# Shaping an antibody Fv against a DUF4440 domain

The target is a bacterial DUF4440 domain-containing protein.

Target sequence: MTVFDQLRRLEPIFHTPAFGRTLDDFARRMTDDYWEVGASGTRYGRAEILAHLAASPPVDAGQAGWALSEAGIAELGGGTYLFTYALTQGGRRTRRATLWVRAGDDWQIRYHQGTLCGRASSSQL

Starting Fv, each chain numbered sequentially: VH: QVQLVQSGAEVKETGESLNISCKVSGNSFTNYFISWVRQMPGNGLEWMGRIFPKLSVINYRPSFQGHVTISADKSTSTAYLQWRSLKASDTAMYYCARRRPYFGYGTTITPDSDIWGQGTMVTVSS VL: EIVMTQSPLTLPVTPGAPASISCRSSQSLLDDYGFSGVDWYLQKPGQSPQLLIYLDSNRFSGVPDRFSGSGSGTDFTLKISRVEAEDVGVYYCMQSSGLHDFGQGTRLEIK

The two are predicted to dock like this:
């Protein structure tokens, strides 16, 4: 299985069975210095992400009907990969970037950023 | 059985400090969110913020950030709400509430536990 | 910070009649992680708030089945099929995606 196929099964992060199902699973998927910027522009540290996920109902991307498109990968060296895609969640469309690092035979996230595309309203767009 | 017992009513003057408490019975403290909710006289509920003691993460509603401090003591299963300098507008009933997280260590559940303290009335005179 | 707007603010109801309370969010409740949800609380006179409905439509344990919730997008509704005297109090919606924001409350009164 290619690196692309391996990472595609893990994305969208926090929302696929392969990524994890529990806070412990999520913690193991994240480097100690993980941080991110959400689609809102909000910066989250590792502990803040885990607490936020704990405060929210779980969402499986497949069951929620989210659409992932335009996926791409770039090898950055040292077992580090940039995985990029577009994500549609109901009426919201974002562009996503995840920095993945190899951890033995598995993967951890080092950084993630969501960027809100132009706001869709009803059928106007 | 699980109870959230808040400290007693307070009558204070503007400029004084105050620390009110919310003690959770049993050993169900660190894996739950503890929120603070304000209700000014004759008004509705306002969510102020919460703490997740397991991870020591505190979130404030932006309008309360910098005005109050939320903290917890895991060894006594007690959450705190603190003011450095009270204002007359701080006169209100303050509730603590406990809620089970959707993702706990080893569990993913819906909120089947939502328990509130009895409230602490704080009266601040000028 | 999301504004939750309830309507009506005061709801006088004849005993046994249905009641409907609406709650509208100022923006989509979809947060950075794709979560959204509205909870409904009742505060009976002289009591602490109690949870009625969570995640839009799920009744909390022990809540009578005359209470139901629904919603989509930015519009959410609490319904009481037959109002009883014990239902008197103030009803609040609260968005539960990430941080929390209460609506201003709806006072249900018996006529």
């Amino acid at each position: 299985m290619t690196v692309f196929d391996q990472l595609r099964r893990l994305e969208p992060i926090f929302h696929t069975p392969a990524f994890g199902r529990t806070l412990d699973d999520f913690a193991r998927r994240m480097t100690d210095d993980y941080w991110e910027v959400g689609a809102s522009g909000t910066r989250y540290g590792r502990a803040e992400i885990l607490a936020h996920l704990a405060a929210s109902p779980p969402v499986d991307a497949g069951q929620a009907g989210w659409a992932l498109s335009e996926a791409g990968i770039a090898e950055l060296g040292g077992g580090t990969y940039l995985f990029t895609y577009a994500l549609t969640q109901g009426g919201r469309r974002t562009r996503r970037a995840t920095l993945w690092v190899r951890a033995g035979d598995d993967w951890q996230i080092r950084y993630h950023q969501g960027t809100l595309c132009g706001r869709a309203s009803s059928s106007q767009l | 059985q699980v109870q959230l017992v808040q400290s007693g009513a307070e009558v204070k003057e503007t400029g004084e400090s105050l620390n009110i408490s919310c003690k959770v019975s049993g050993n169900s403290f660190t894996n739950y969110f503890i929120s603070w909710v304000r209700q000014m006289p004759g008004n509705g509920l306002e969510w102020m913020g919460r703490i997740f003691p397991k991870l020591s993460v505190i979130n404030y509603r932006p309008s309360f950030q910098g005005h109050v401090t939320i903290s917890a003591d895991k060894s006594t299963s007690t959450a705190y709400l603190q003011w450095r300098s009270l204002k007359a507008s701080d006169t209100a009933m303050y509730y603590c509430a406990r809620r089970r997280p959707y993702f706990g260590y080893g569990t993913t559940i819906t909120p089947d536990s939502d328990i509130w303290g009895q409230g602490t009335m704080v009266t601040v005179s000028s | 910070e999301i504004v939750m707007t309830q309507s009506p603010l005061t709801l006088p109801v004849t005993p046994g009649a249905p009641a409907s309370i609406s709650c509208r969010s100022s923006q989509s409740l979809l947060d950075d992680y794709g979560f959204s949800g509205v909870d409904w609380y009742l505060q009976k006179p002289g009591q602490s708030p109690q949870l009625l409905i969570y995640l839009d439509s799920n009744r909390f344990s022990g809540v009578p089945d005359r209470f139901s919730g629904s919603g989509s997008g930015t519009d959410f509704t609490l319904k009481i099929s037959r109002v009883e005297a014990e239902d008197v109090g103030v009803y609040y919606c609260m968005q539960s995606s990430g941080l929390h924001d209460f609506g201003q409350g709806t006072r249900l009164e018996i006529k």

Structures and binding changes alike are computed predictions here; none has been measured at the bench.

## CDR-H1 and CDR-H2 on the alanine helix

Trial 1. Problem: VH Phe33 in CDR-H1 packs against target Ala54 and Ala55. What happens with p.Phe33Asp in VH?

Solution: The change is expected to reduce affinity greatly, and the running best stays as it was. The model no longer places Asp33 with any confidence. A likely reason is that a negative charge poorly replaces an aromatic ring beside two alanines.

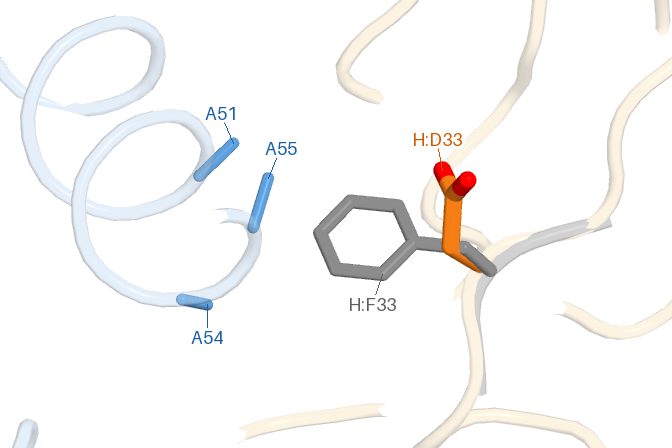
VH p.Phe33Asp laid onto the earlier design's pose, near target Ala51, Ala54 and Ala55, with the old side chain gray, the new one orange and the target blue. Here and below, any dashes link polar atoms that lie close in one sampled model; the discussion ignores those that don't recur across predictions.

Trial 2. Problem: In CDR-H2, VH Phe52 packs on target Ala51 and Ala54, while VH Val57 sits against Ala47, Glu48 and Ala51. Can the loop take p.Phe52Leu + p.Val57Phe in VH?

Solution: A large reduction in affinity is expected, so neither change is kept. The binding pose becomes uncertain at both positions. One side chain shrinks and the other grows, which may upset the fit to the helix, but the pair cannot show which change matters more.

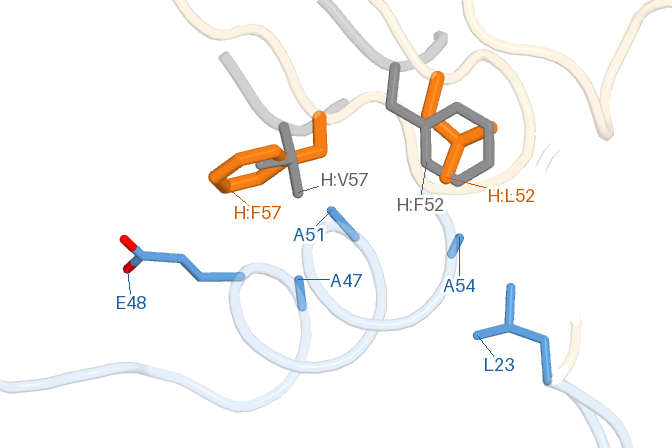
VH p.Phe52Leu and p.Val57Phe, with target Leu23, Ala47, Glu48, Ala51 and Ala54.

## CDR-H3 and CDR-L1

Trial 3. Problem: VH Phe103, in CDR-H3, packs on target Leu23, Phe26 and Pro58. What does p.Phe103Leu in VH do?

Solution: This change is expected to enhance affinity greatly, and Leu103 joins the running best. The earlier side-chain packing gives way to a hydrogen bond between the backbones of Leu103 and target Leu23. That pairing may help, though the contacts alone do not fully explain so large a gain.

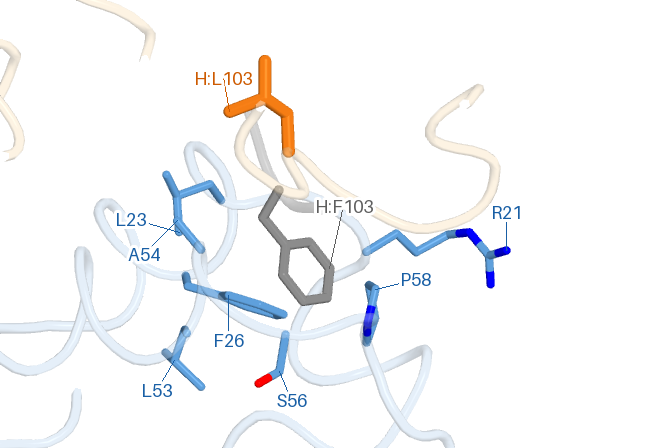
VH p.Phe103Leu, with target Arg21, Leu23, Phe26, Leu53, Ala54, Ser56 and Pro58.

Trial 4. Problem: VH Tyr102 pairs backbone to backbone with target Ala54 and packs on Ala55, Ser56 and Pro57. VL Asp32, in CDR-L1, packs on Gly38 and Tyr44 and hydrogen-bonds to Ser40, Tyr44 and the backbone of Ala39 and Ser40. How does p.Tyr102Val in VH + p.Asp32Tyr in VL fare?

Solution: Affinity is expected to fall sharply, and the running best is unchanged. Neither new residue has a reliable placement. Swapping a compact, charged hydrogen-bonding group for a bulky ring may cost the Asp32 network, but the loss of Tyr102 is an equally open explanation.

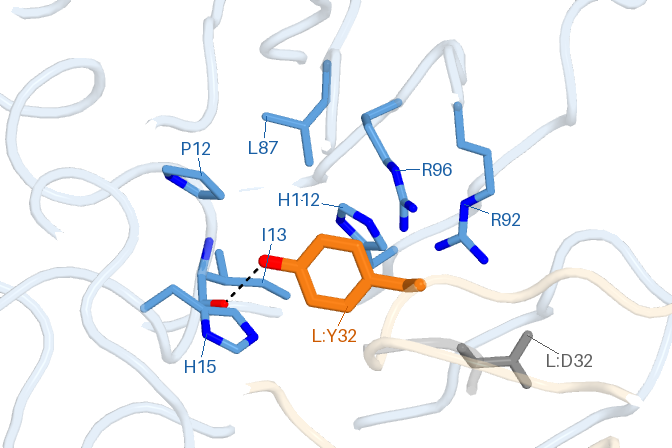
VL p.Asp32Tyr, with target Pro12, Ile13, His15, Leu87, Arg92, Arg96 and His112.

## Back to the helix

Trial 5. Problem: VH Val57 touches target Ala47, Glu48 and Ala51. Does a larger side chain, p.Val57Tyr in VH, suit this spot?

Solution: On its own, this change is expected to reduce affinity by a wide margin, and Val57 stays. Tyr57 still packs on Glu48 and Ala51 but not Ala47. VH Phe52 gains contact with Leu23, while VL Tyr33 loses Phe14. The likely problem is size: tyrosine may be too bulky here.

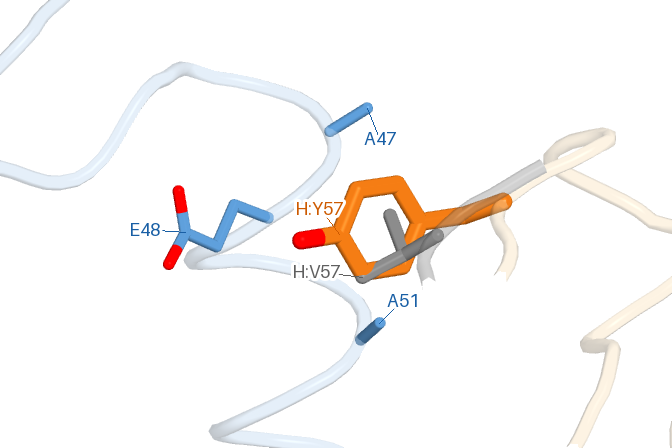
VH p.Val57Tyr, with target Ala47, Glu48 and Ala51.

Trial 6. Problem: VH Phe33 still packs on target Ala54 and Ala55. Is a nonpolar side chain without a ring enough, as in p.Phe33Leu in VH?

Solution: Again a large reduction in affinity is expected, and Phe33 is retained. Leu33 reaches only Ala55. Elsewhere, the VH Tyr105 side chain gains a hydrogen bond to the backbone of Phe14, and VL Tyr33 loses Leu53. Leucine probably offers too little surface to replace the ring.

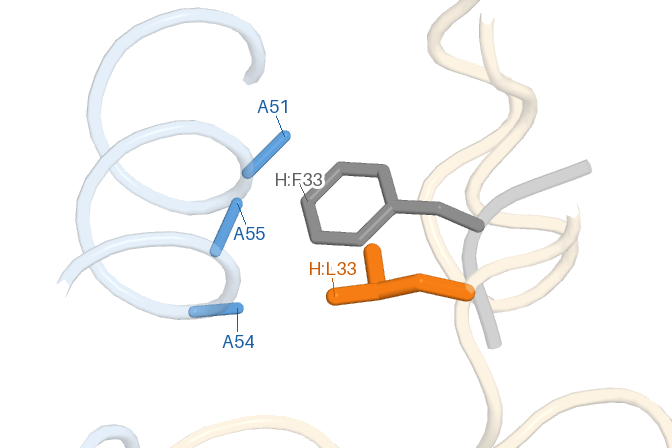
VH p.Phe33Leu, with target Ala51, Ala54 and Ala55.

## CDR-L1 along the strands

Trial 7. Problem: VL Leu30 packs on target Arg92. Does an aromatic ring, p.Leu30Phe in VL, do more there?

Solution: Affinity is expected to stay about the same, and the change is not carried forward. Phe30 packs on Gln89 as well as Arg92, and VH Phe52, Leu103 and Tyr105 all gain contact with Leu23. Against that, VL Asp31 loses its backbone hydrogen bond to Arg92, and VL Asp32 its packing on Tyr44. These gains and losses may cancel.

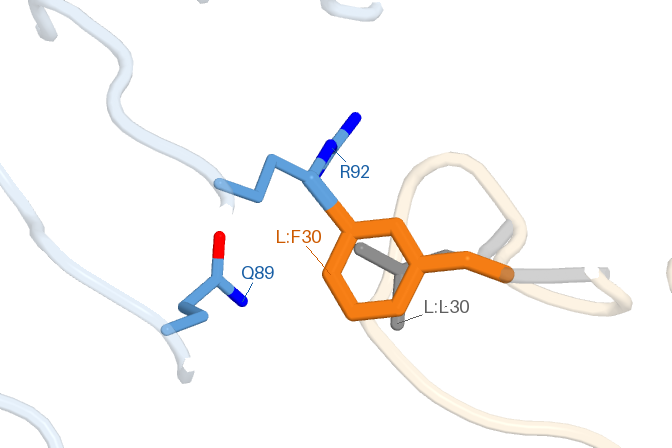
VL p.Leu30Phe, with target Gln89 and Arg92.

Trial 8. Problem: VL Tyr33 packs on target Phe14, Glu36, Ile49, His52 and Leu53 and hydrogen-bonds to Glu36. VL Phe35 packs on His15, Ser56, Pro57 and Val59. What follows from p.Tyr33Arg + p.Phe35Leu in VL?

Solution: No clear shift in affinity is expected, and both original residues stay. Arg33 packs on His15 and forms a salt bridge with Glu36, but lies near the like-charged Arg96. Leu35 keeps only Ser56 and Val59. VH Leu103 gains Leu23, while VL Asp32 gains a salt bridge with Arg92 and loses its contacts with the Ser40 and Tyr44 side chains. Attraction to Glu36 may be offset by repulsion from Arg96.

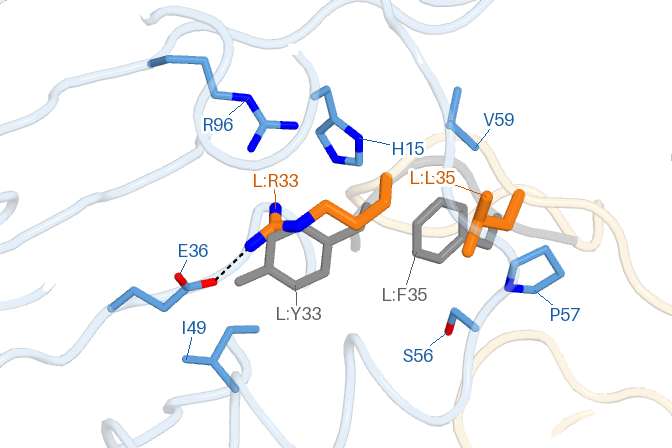
VL p.Tyr33Arg and p.Phe35Leu, with target His15, Glu36, Ile49, Ser56, Pro57, Val59 and Arg96.

## CDR-H2 and CDR-H3 around Ala54

Trial 9. Problem: VH Phe52 packs on target Ala51 and Ala54, and VH Pro101 on Ala54. Can p.Phe52Pro + p.Val101, written in full as p.Phe52Pro + p.Pro101Val in VH, hold this surface?

Solution: The pair is expected to reduce affinity greatly and is dropped. Val101 still packs on Ala54, but Pro52 has no lasting contact. VH Leu55 loses Leu50 and Ala51, and VH Val57 loses Ala51. The missing ring at position 52 is the likelier culprit, although the two changes are not separated.

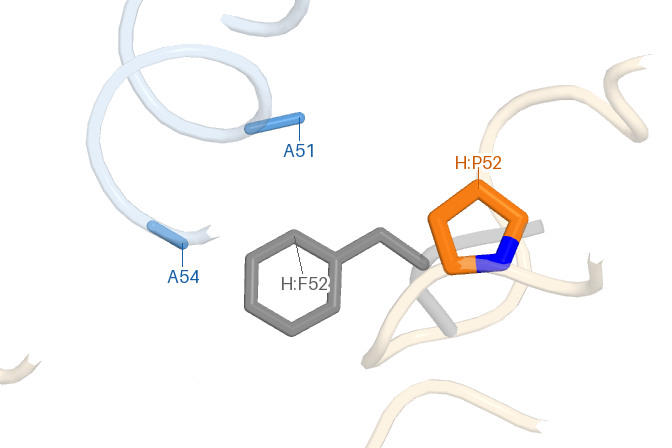
VH p.Phe52Pro, with target Ala51 and Ala54.

Trial 10. Problem: VH Pro101 rests on target Ala54. Is there room for p.Pro101His in VH?

Solution: A steep loss of affinity is expected, so Pro101 stays. The whole pose shifts, and His101 finds no stable contact. VH Phe33 trades Ala54 for His52, and VH Arg50 gains a salt bridge with Glu48, but VH Tyr102 loses its backbone pairing with Ala54 and its packing on Ala55. The larger histidine may not fit this close contact.

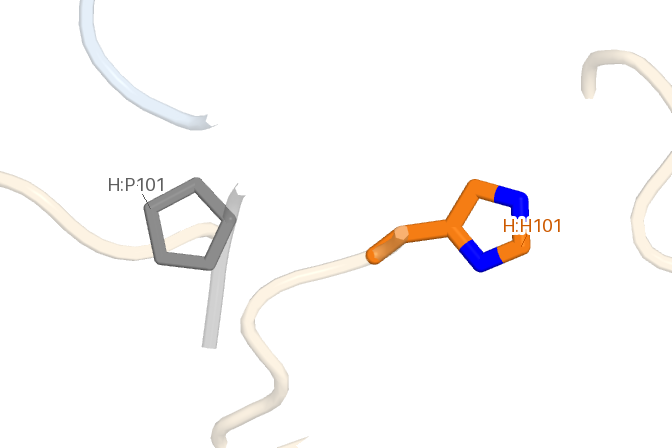
VH p.Pro101His, with the old binder laid onto the new pose and no target residues drawn.

## The tip of CDR-H3 and the CDR-L1 pocket

Trial 11. Problem: VH Gly106 has no steady target contact. VL Tyr33 packs on target Phe14, Glu36, Ile49, His52 and Leu53 and hydrogen-bonds to Glu36. What does p.Gly106Asp in VH + p.Tyr33Phe in VL bring?

Solution: Together the changes are expected to enhance affinity, and both enter the running best. Phe33 packs on Tyr44, Ile49 and His52, with a backbone hydrogen bond to His15. Asp106 still lacks a steady contact. The VH Tyr105 side chain now bonds to the backbone of Phe14 and Thr16, and VH Thr107 packs on Pro57, while VH Tyr102 loses Ser56. Keeping the ring at position 33 may matter more than its hydroxyl, but credit cannot be divided.

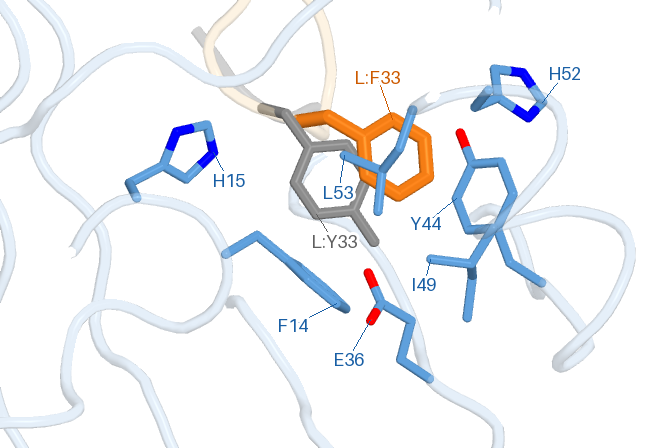
VL p.Tyr33Phe, with target Phe14, His15, Glu36, Tyr44, Ile49, His52 and Leu53.

Trial 12. Problem: VH Tyr105 pairs with the backbone of target Arg21, packs on Arg21, Pro58 and Asp60, and bonds through its side chain to the backbone of Phe14 and Thr16. VL Ser96, in CDR-L3, only grazes Ala55 and Ser56. What if p.Tyr105Glu in VH + p.Ser96Ala in VL replace them?

Solution: Affinity is expected to hold roughly level, and the running best does not change. Glu105 packs on Asp24 despite the like charge, and Ala96 has no steady contact. VH Thr107 and VL Leu55 lose Pro57. VH Leu103 gains Phe26 and a backbone pairing with Ala54, which may compensate.

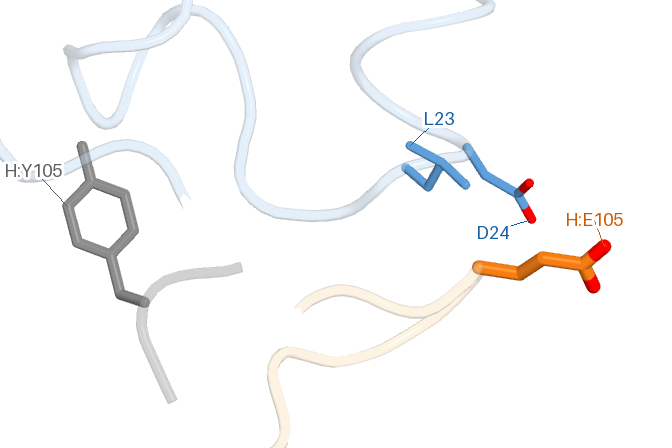
VH p.Tyr105Glu, with the old binder laid onto the new pose and target Leu23 and Asp24.

Trial 13. Problem: VH Val57 packs on target Ala47, Glu48 and Ala51, and VH Leu103 lightly touches Arg21 and Thr22. Does p.Val57His + p.Leu103Asp in VH work?

Solution: A large drop in affinity is expected, and both changes are discarded. The model gives no dependable placement for either residue. Two nonpolar side chains become polar or charged, which may weaken the fit, but the pair leaves their shares unknown.

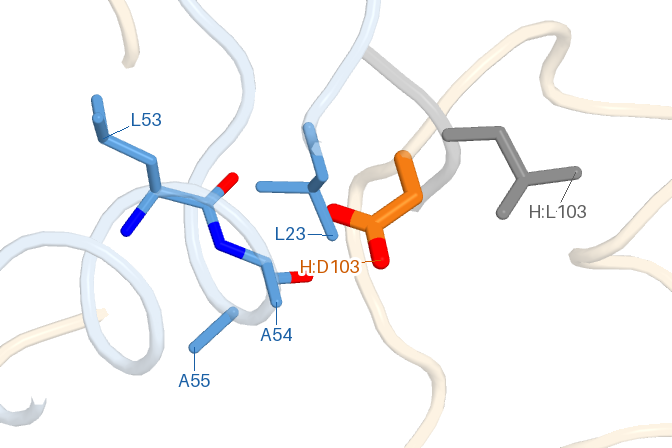
VH p.Leu103Asp laid onto the earlier design's pose, with target Leu23, Leu53, Ala54 and Ala55.

Trial 14. Problem: VL Asp32 packs on target Gly38, Ser40 and Tyr44 and hydrogen-bonds to Ser40, Tyr44 and the backbone of Ala39 and Ser40. Is the same charge on a longer side chain, p.Asp32Glu in VL, as good?

Solution: This change is expected to reduce affinity, and Asp32 stays. Glu32 keeps most of the network but loses the bond to the Ser40 backbone and its packing on Ser40. VL Phe35 loses Ser56 and Pro57, despite small gains by VH Tyr105, VL Leu30 and VL Ser36. The extra length probably fits less well.

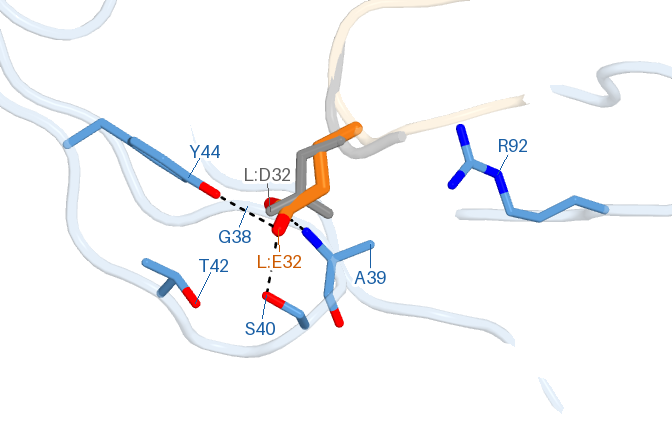
VL p.Asp32Glu, with target Gly38, Ala39, Ser40, Thr42, Tyr44 and Arg92.

Trial 15. Problem: VH Pro101 packs on target Ala54, and VH Leu103 lightly touches Arg21 and Thr22. What does p.Pro101Thr + p.Leu103Phe in VH do, with position 103 returning to its starting residue?

Solution: The pair is expected to enhance affinity, and both changes are carried forward. Thr101 still packs on Ala54. Phe103 packs on Leu23 and pairs with its backbone. VH Phe33 gains Ala51, VH Tyr102 gains Ser56, and the VH Tyr105 side chain swaps the Thr16 backbone for that of Val59, though VH Thr107 loses Pro57. Renewed contact with Leu23 may help, but the two changes are not isolated.

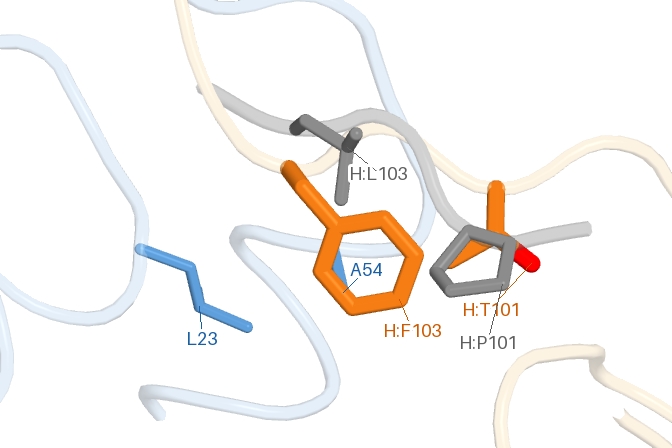
VH p.Leu103Phe and p.Pro101Thr, with target Leu23 and Ala54.

## The complete interface

The design from Trial 15 is the overall best, with a large predicted gain in affinity over the start. It differs from the start by p.Pro101Thr + p.Gly106Asp in VH and p.Tyr33Phe in VL. In its model, VH Asp106 now forms a salt bridge with target Arg21.

Final Fv: VH: QVQLVQSGAEVKETGESLNISCKVSGNSFTNYFISWVRQMPGNGLEWMGRIFPKLSVINYRPSFQGHVTISADKSTSTAYLQWRSLKASDTAMYYCARRRTYFGYDTTITPDSDIWGQGTMVTVSS VL: EIVMTQSPLTLPVTPGAPASISCRSSQSLLDDFGFSGVDWYLQKPGQSPQLLIYLDSNRFSGVPDRFSGSGSGTDFTLKISRVEAEDVGVYYCMQSSGLHDFGQGTRLEIK

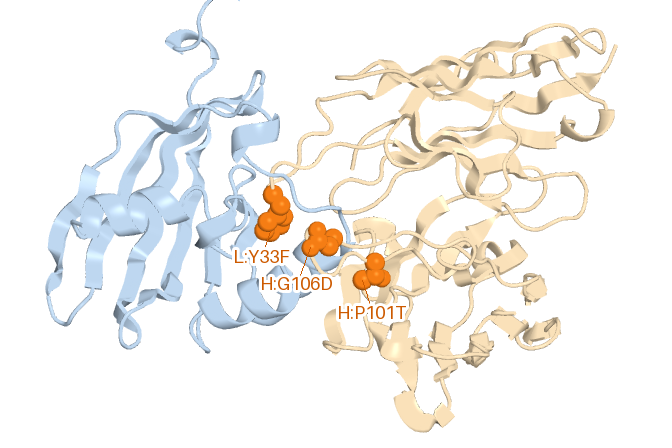
The whole final complex, with the target pale blue, the binder pale orange and the side chains that differ from the start shown as orange spheres.

## What this target wants from a binder

The predictions favor a nonpolar VH surface against the target's alanine-rich helix. Position 33 wants phenylalanine: both aspartate and the smaller leucine do badly there. Position 57 favors compact valine, since tyrosine alone is costly and phenylalanine and histidine fail in pairs. Phenylalanine also looks best at position 52, though its replacements were only tried alongside other changes.

In CDR-H3, position 101 favors a small side chain against Ala54. Histidine fails alone, while threonine succeeds as part of a pair. Position 103 depends on context: leucine and phenylalanine each accompany a gain, both with backbone pairing to Leu23, whereas aspartate appears in a failed pair. Tyr102 is best kept, with the caution that valine was tested only in combination.

In VL, position 32 wants a short, acidic side chain for the polar group around Ser40 and Tyr44; even glutamate is worse. An aromatic ring suits position 33, although arginine is tolerated in a pair. Position 30 accepts leucine or phenylalanine about equally. Above all, the predictions advise against adding charge or bulk where VH meets the alanines.